The starting design is a helical minibinder of 76 residues, set against dUTP diphosphatase from the Parcubacteria group.

Target: MRVHLTRLSPDVPLPQYETPGAVAFDLAVAETVTVAAYQIARLRTGLIVAPPPGFALVIAPRSSAPVKRGLSFPHGIGIVDQDFCGPDDELKLQVYNFTDQPVTIQKGERIAQGMFVPIERAEWQESPPAASSRGGFGSTDTVPLIKG

Starting design: GLLNLANMSPAERRAFLRLLRGYMEDIRFAIAMSDDPAEKQEFVEIAERNLQSMLRHGLITEEEVEFFMAIVRSGQ

Computed backbone of the complex, before any changes:
């Protein structure tokens, strides 16, 4: 799948899948940052990424290594919309330091990962609730599908 | 430092506890995914050390330490 990407400087590496079976690519920080005790920081990746039509970019923590250092991603999973790709739309990684010591994250450290996921946008059709649930019959009854 | 956390409003404190719960669930998950008993114990000790430091700094209560340690230990 072809994905459009802008590197904000020539020393920003292209994201890589670590193994042939990897479903997510690594995201590295673009500059060294020290996160003060109990502080939140937004870490630069140096990348602007445009998900192709019908796909979202999902960003998640990479492994448990940041956790050992007291780092957590406060949003859990990041979702990047297809139109978040303008000149000011650098992907940034938000981390919290849960220790009483500063934590330094070095330029090039891979602390997050990204994955492209196919999505469908809903067309809402409002309706009343279903007339009944599966009730007490469990899975033993055969019931025709209700078509709307 | 501790400057941003010295006098949390009730809303800021709730937000901090949500973030802290997220971190404790990350540790629980790391424990659950490990197959090395020494590594599991290392994560338990990391959680306890960080929670005790937060308690000393007045960021959480003793009841909250117990609550979060129960989450972490449930991953063992």
């Amino acid at each position: 799948m072809r994905v459009h990407l802008t590197r904000l400087s020539p020393d920003v590496p292209l994201p890589q899948y670590e193994t042939p079976g990897a479903v997510a690519f690594d995201l590295a920080v673009a500059e060294t940052v020290t996160v003060a005790a109990y502080q939140i920081a937004r870490l630069r990746t140096g990348l602007i990424v445009a998900p192709p039509p019908g796909f979202a970019l999902v960003i998640a923590p990479r492994s448990s290594a940041p956790v050992k250092r007291g780092l957590s991603f406060p949003h859990g999973i990041g979702i990047v919309d297809q139109d978040f790709c303008g000149p000011d739309d650098e992907l940034k990684l938000q981390v919290y330091n849960f220790t009483d010591q500063p934590v330094t994250i070095q330029k090039g450290e891979r602390i997050a990962q990204g994955m492209f996921v196919p999505i469908e946008r809903a067309e809402w059709q409002e309706s009343p609730p279903a007339a009944s649930s599966r009730g007490g019959f469990g899975s033993t009854d055969t019931v025709p599908l209700i078509k709307g | 430092g501790l400057l941003n956390l010295a006098n949390m409003s009730p809303a800021e404190r709730r937000a901090f506890l949500r973030l802290l719960r997220g971190y404790m669930e990350d540790i629980r998950f790391a424990i659950a995914m490990s197959d090395d008993p020494a590594e599991k114990q290392e994560f338990v000790e990391i959680a306890e050390r960080n929670l005790q430091s937060m308690l000393r700094h007045g960021l959480i209560t003793e009841e909250e330490v117990e609550f979060f340690m129960a989450i972490v230990r449930s991953g063992q």

Binder helices 2 and 3 form most of the interface. On helix 2, F16, L19, L20 and Y23 gather around the target's F98. On helix 3, E39 and E42 form salt bridges with the target's K68, while S53 and M54 meet its Y38. Every structure here is a prediction, and every outcome is inferred from those predictions with no measurement behind it.

## Candidate 1

What happens with Y to V at position 23 and A to Y at position 30 of the binder?

Result: The candidate scores above the start and becomes the best design so far. V23 gives up tyrosine's hydrogen bond to the target's V67 backbone and rests against Y96 and F98. Where alanine only grazed the target's S64, Y30 covers S63, S64 and V67 and hydrogen bonds to the S63 backbone. The pose shifts, bringing binder I46 and N50 onto the target's F98. Either mutation, or both, may be responsible.

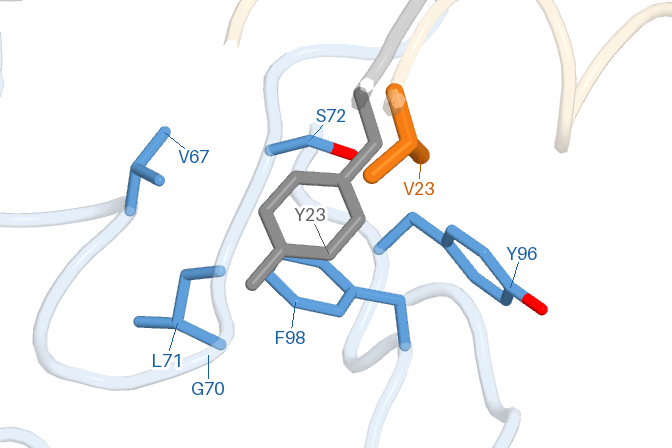
Y to V at position 23, with the old side chain gray, the new one orange, and target V67, S72, Y96 and F98 blue. Each close-up shows one of several predicted models, with close polar atoms joined by dashes; a bond that most other predictions lack is treated as absent in the text.

## Candidate 2

How does the design take I to L at position 27, E to Y at 42, F to N at 43 and S to Y at 53?

Result: It scores far below the best design so far, with no reliable placement. Losing E42's salt bridge and F43's nonpolar contact, both with the target's K68, may contribute.

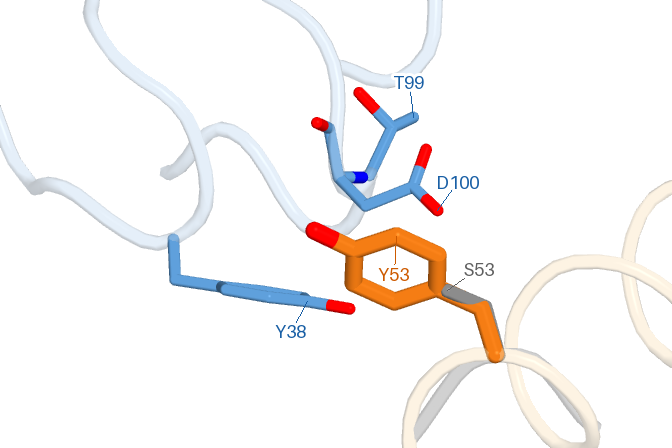
S to Y at position 53, overlaid on the earlier pose, near target Y38, T99 and D100.

## Candidate 3

What about I to V at position 27 with M to F at 54?

Result: The pair scores far below, and its pose is uncertain. Valine may fall short of the target's V67, or a rigid ring may fit poorly where flexible methionine met Y38 and F98.

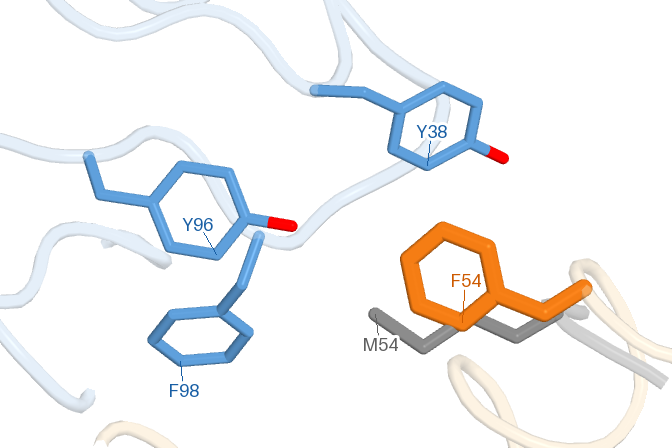
M to F at position 54, near target Y38, Y96 and F98.

## Candidate 4

What follows from L to I at position 2, L to F at 19, I to M at 27 and E to K at 42?

Result: This candidate scores far below and has no dependable pose. Charge repulsion is one plausible cause, since lysine replaces an acid paired with the target's K68.

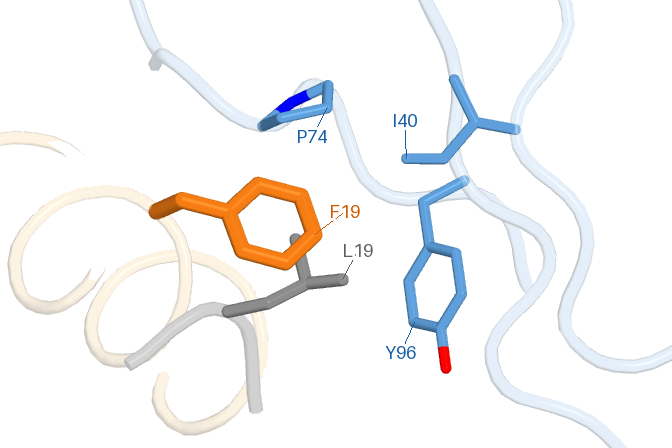
L to F at position 19, near target I40, P74 and Y96.

## Candidate 5

Where does I to M at position 27 lead when paired with S to A at 53?

Result: It scores above the best design so far, and both mutations carry forward. The longer M27 keeps the target's V67 and also reaches F98, plausibly tying two nonpolar patches together. A53 loses serine's hydrogen bonds to the target's Y38 and D100, but binder H57 now touches Y38 and hydrogen bonds to D100.

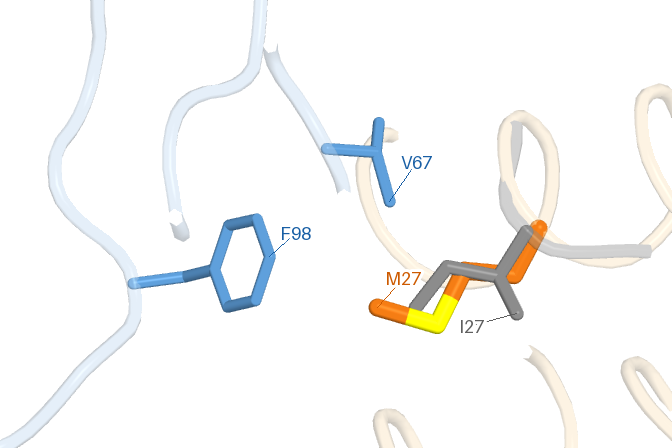
I to M at position 27, near target V67 and F98.

## Candidate 6

How do E to W at position 39 and I to D at 46 fare?

Result: They score far below, without a trustworthy pose. Tryptophan cannot keep the salt bridge to the target's K68, and aspartate puts charge where isoleucine lay against K68 and F98.

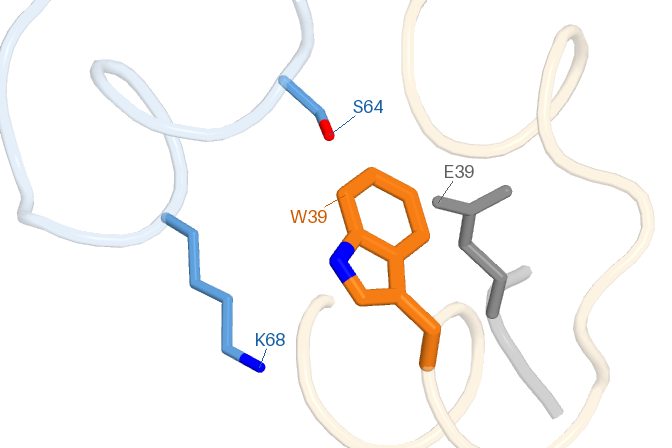
E to W at position 39, near target S64 and K68.

## Candidate 7

What comes of L to Y at position 2, F to E at 16, Y to D at 30 and L to S at 59?

Result: The set scores far below, and no clear placement emerges. Three large side chains turn smaller and polar. Losing Y30's coverage of the target's S63, S64 and V67 may matter most.

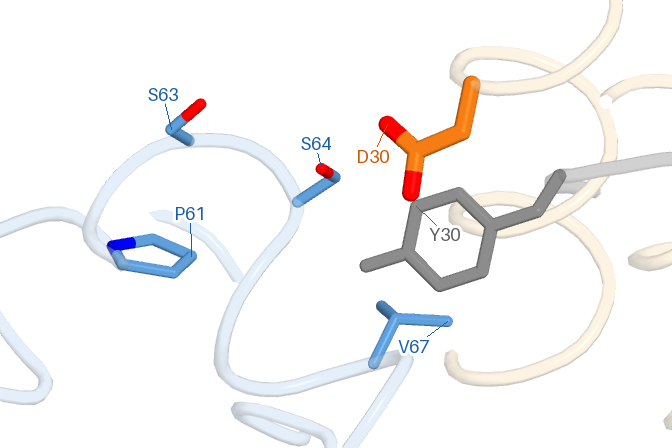
Y to D at position 30, near target S63, S64 and V67.

## Candidate 8

And L to V at position 2 with I to R at 46?

Result: This pair scores far below, its pose unresolved. Arginine brings positive charge to a position touching the target's K68 and F98, a likelier problem than shortening the leucine beside Y38.

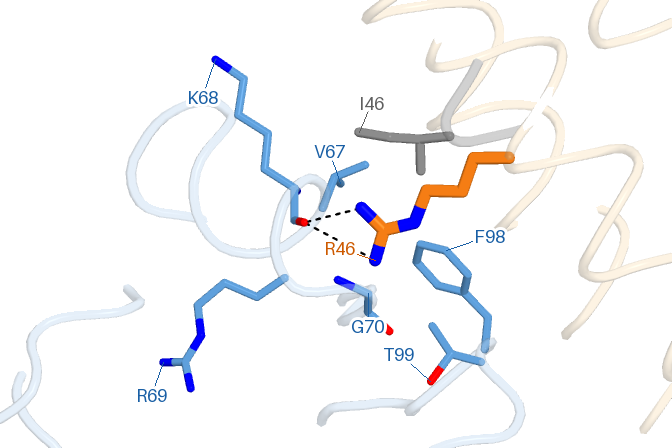
I to R at position 46, near target K68 and F98.

## Candidate 9

What do A to S at position 6, P to K at 10, V to Y at 23 and Y to A at 30 do?

Result: They score below the best design so far. Positions 6 and 10 make no lasting contact. Y23 regains its hydrogen bond to the target's V67 backbone, but A30 loses the one to S63, and binder M27 leaves F98. The tyrosine seems more useful at 30 than at 23.

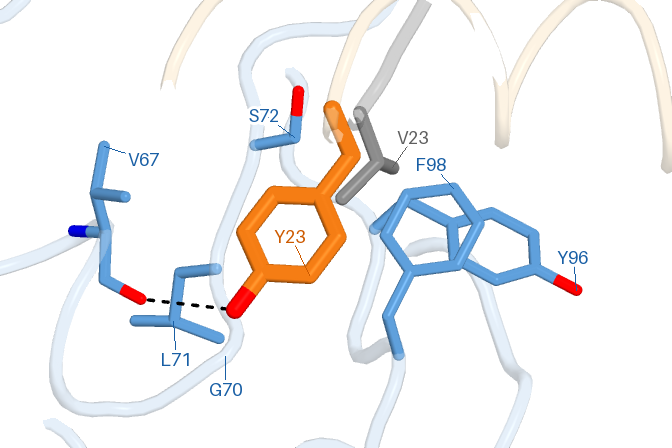
V to Y at position 23, near target V67, S72, Y96 and F98.

## Candidate 10

How about F to I at position 43 and T to D at 61?

Result: The candidate scores about level and is not kept. Phenylalanine covered the target's S64, V67 and K68, whereas isoleucine only brushes S64, to which binder E39 gains a hydrogen bond. Position 61 stays off the interface. The ring at 43 appears dispensable.

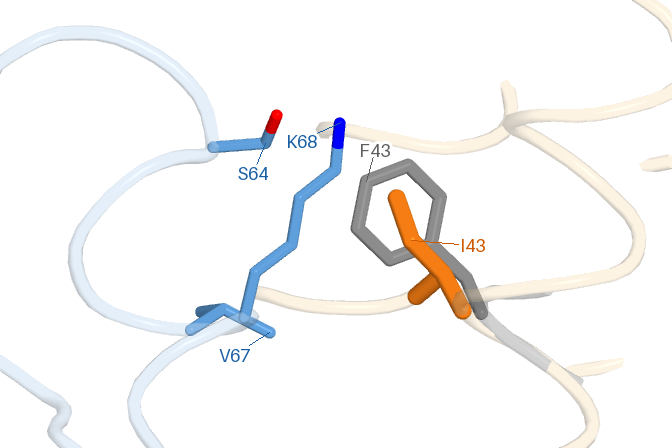
F to I at position 43, near target S64, V67 and K68.

## Candidate 11

What changes with V to I at position 23 and N to D at 50?

Result: The design scores far below. I23 adds contact with the target's S72, but D50 loses T99 and binder I46 leaves F98. A charge against the target's F98 ring, near acidic D100, may be unfavorable.

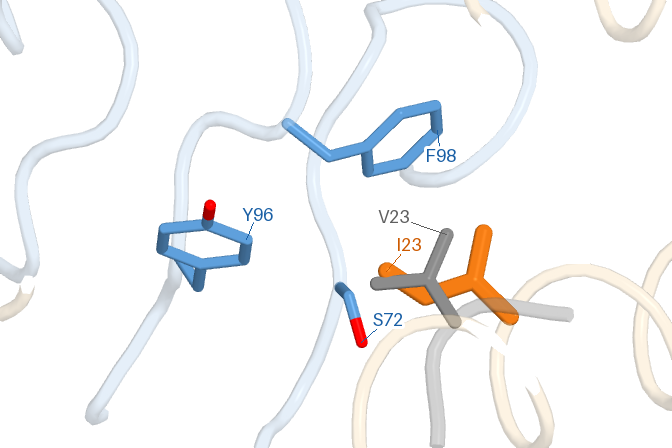
V to I at position 23, near target S72, Y96 and F98.

## Candidate 12

What is the effect of M to I at position 27 and N to W at 50?

Result: The two score far below and give no credible pose. Isoleucine served at 27 in earlier designs, so suspicion falls on tryptophan, which may crowd the target's F98 and T99.

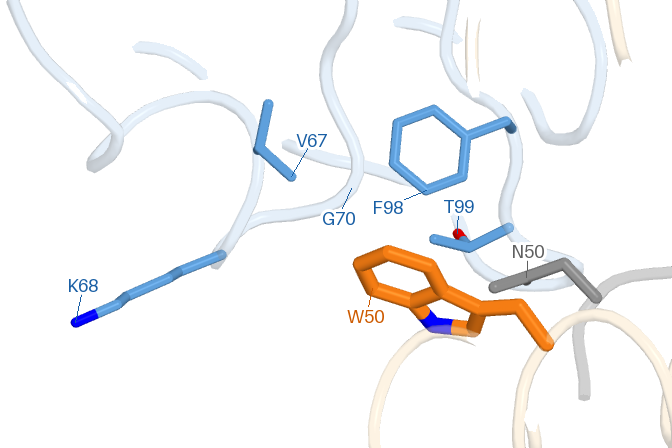
N to W at position 50, near target F98 and T99.

## Candidate 13

Where do L to E at position 19 and D to Q at 26 land?

Result: They score below, despite added contacts. Q26 gains a hydrogen bond to the target's F73 backbone, and E19 touches I40 as well as P74 and Y96. Placing an acid on that largely nonpolar patch may cost more than these gains repay.

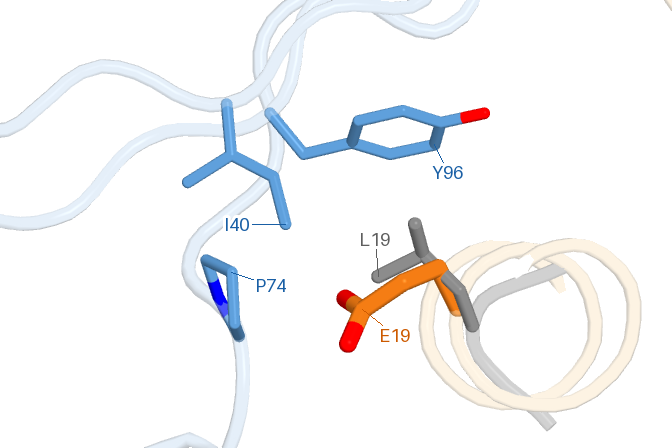
L to E at position 19, near target I40, P74 and Y96.

## Candidate 14

What of L to Y at position 19 and L to I at 59?

Result: This candidate scores far below. Y19 adds the target's I40 to its contacts, and I59 stays on Y38. Binder M54 and H57 lose packing against the target's F98 and D100, but the contacts hardly explain so large a drop.

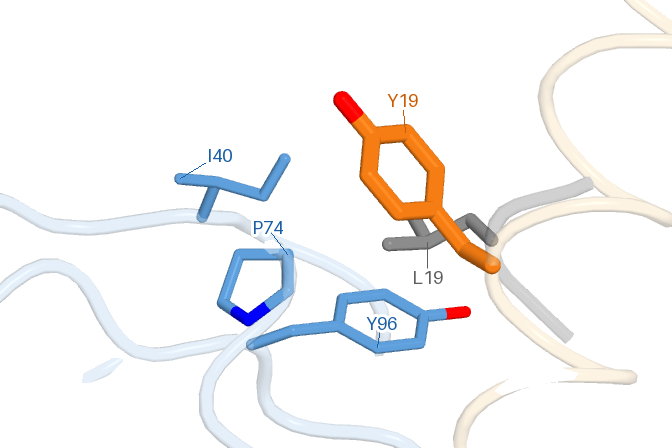
L to Y at position 19, near target I40, P74 and Y96.

## Candidate 15

How does Y to M at position 30 work with E to I at 39?

Result: It scores far below, with its placement in doubt. Methionine lacks the hydroxyl that can bond to the target's S63 backbone, and isoleucine cannot form a salt bridge with K68.

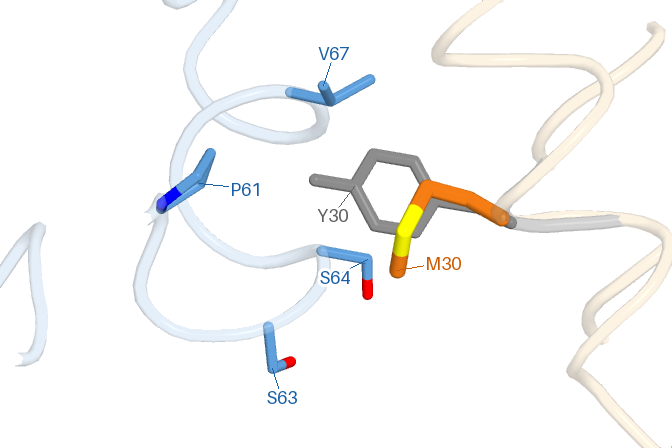
Y to M at position 30, overlaid on the earlier pose, near target S63, S64 and V67.

## Candidate 16

What happens with M to I at position 27, Y to A at 30, N to F at 50 and E to D at 64?

Result: The combination scores far below. F50 spreads over the target's Y38, Y96 and F98, but I27 loses V67 and A30 loses S63. The pose shifts, and binder E42 and I46 leave the target's K68, perhaps a poor trade for the aromatic contacts. Binder position 64 makes no steady contact.

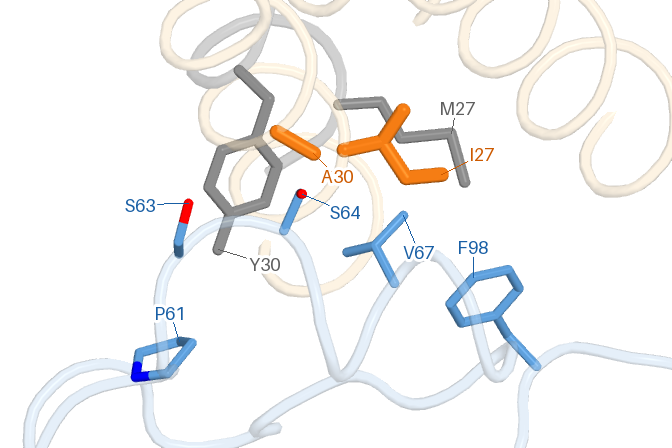
Y to A at position 30 and M to I at 27, near target S63, S64, V67 and F98.

## Candidate 17

And Y to N at position 30 with N to I at 50?

Result: These score far below. N30 keeps only the target's S64 and I50 only F98, while binder I46 loses both K68 and F98. Asparagine is probably too short to do tyrosine's job.

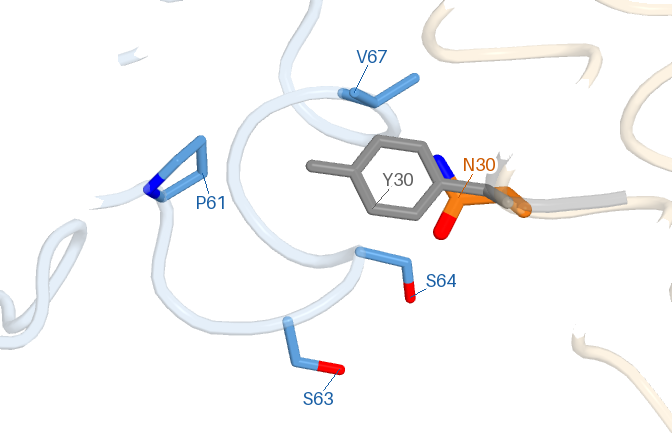
Y to N at position 30, near target S63, S64 and V67.

## Candidate 18

What comes of F to L at position 16, L to I at 19, D to E at 26 and N to D at 50?

Result: The candidate scores far below and cannot be placed reliably. Three mutations are conservative, while the fourth again puts an acid by the target's F98, a possible cause shared with candidate 11.

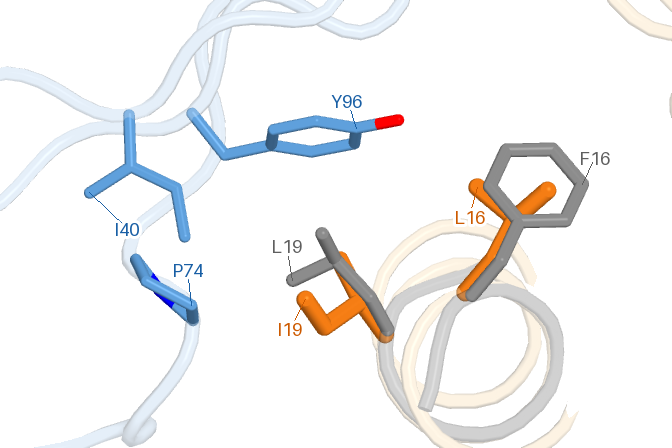
L to I at position 19 and F to L at 16, near target I40, P74 and Y96.

## Candidate 19

How do L to G at position 3, L to A at 20, F to L at 43 and L to A at 59 fare?

Result: They score above the best design so far, and all four are kept. Positions 3 and 20 have no steady contacts. L43 retains only the target's K68, and binder E39 gains a hydrogen bond to S64. A59 leaves the target's Y38, which binder L5 and F16 now touch. Smaller side chains may let the helices settle differently, though no single mutation can be credited.

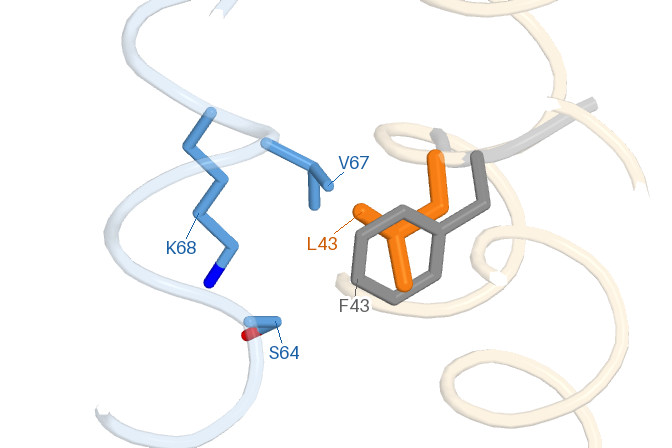
F to L at position 43, near target S64, V67 and K68.

## What the predictions favor

Candidate 19, which builds on candidates 1 and 5, is the best overall. It scores far above the start and has a confidently predicted interface.

Final design: GLGNLANMSPAERRAFLRLARGVMEDMRFYIAMSDDPAEKQELVEIAERNLQAMLRHGAITEEEVEFFMAIVRSGQ

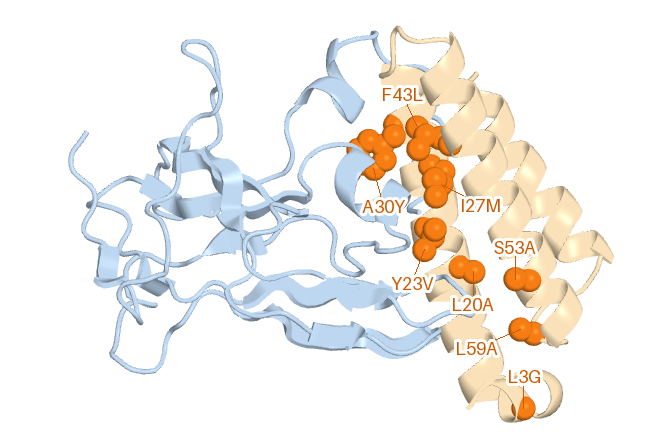
The final complex, with the target pale blue, the binder pale orange, and side chains that differ from the start as orange spheres.

Because mutations always come in groups, preferences at single positions are inferences. The predictions favor nonpolar cover for the target's Y96 and F98, supplied by binder L19, V23, M27 and I46, with a neutral, modest N50 alongside. The target's Y38 takes nonpolar contacts from L2, L5, F16 and M54.

Polar contacts border this core. Binder Y30 offers a ring for the target's V67 and a hydrogen bond to the S63 backbone. The acids E39 and E42 pair with the target's K68, with L43 packing beside them. Binder R56 and H57 engage the target's D100, next to a small A53.

The predictions argue against replacing Y30, removing the acids around the target's K68, putting charge at binder positions 19, 46 or 50, and adding rings at 19 or 50. Extra contacts alone do not ensure stronger predicted binding.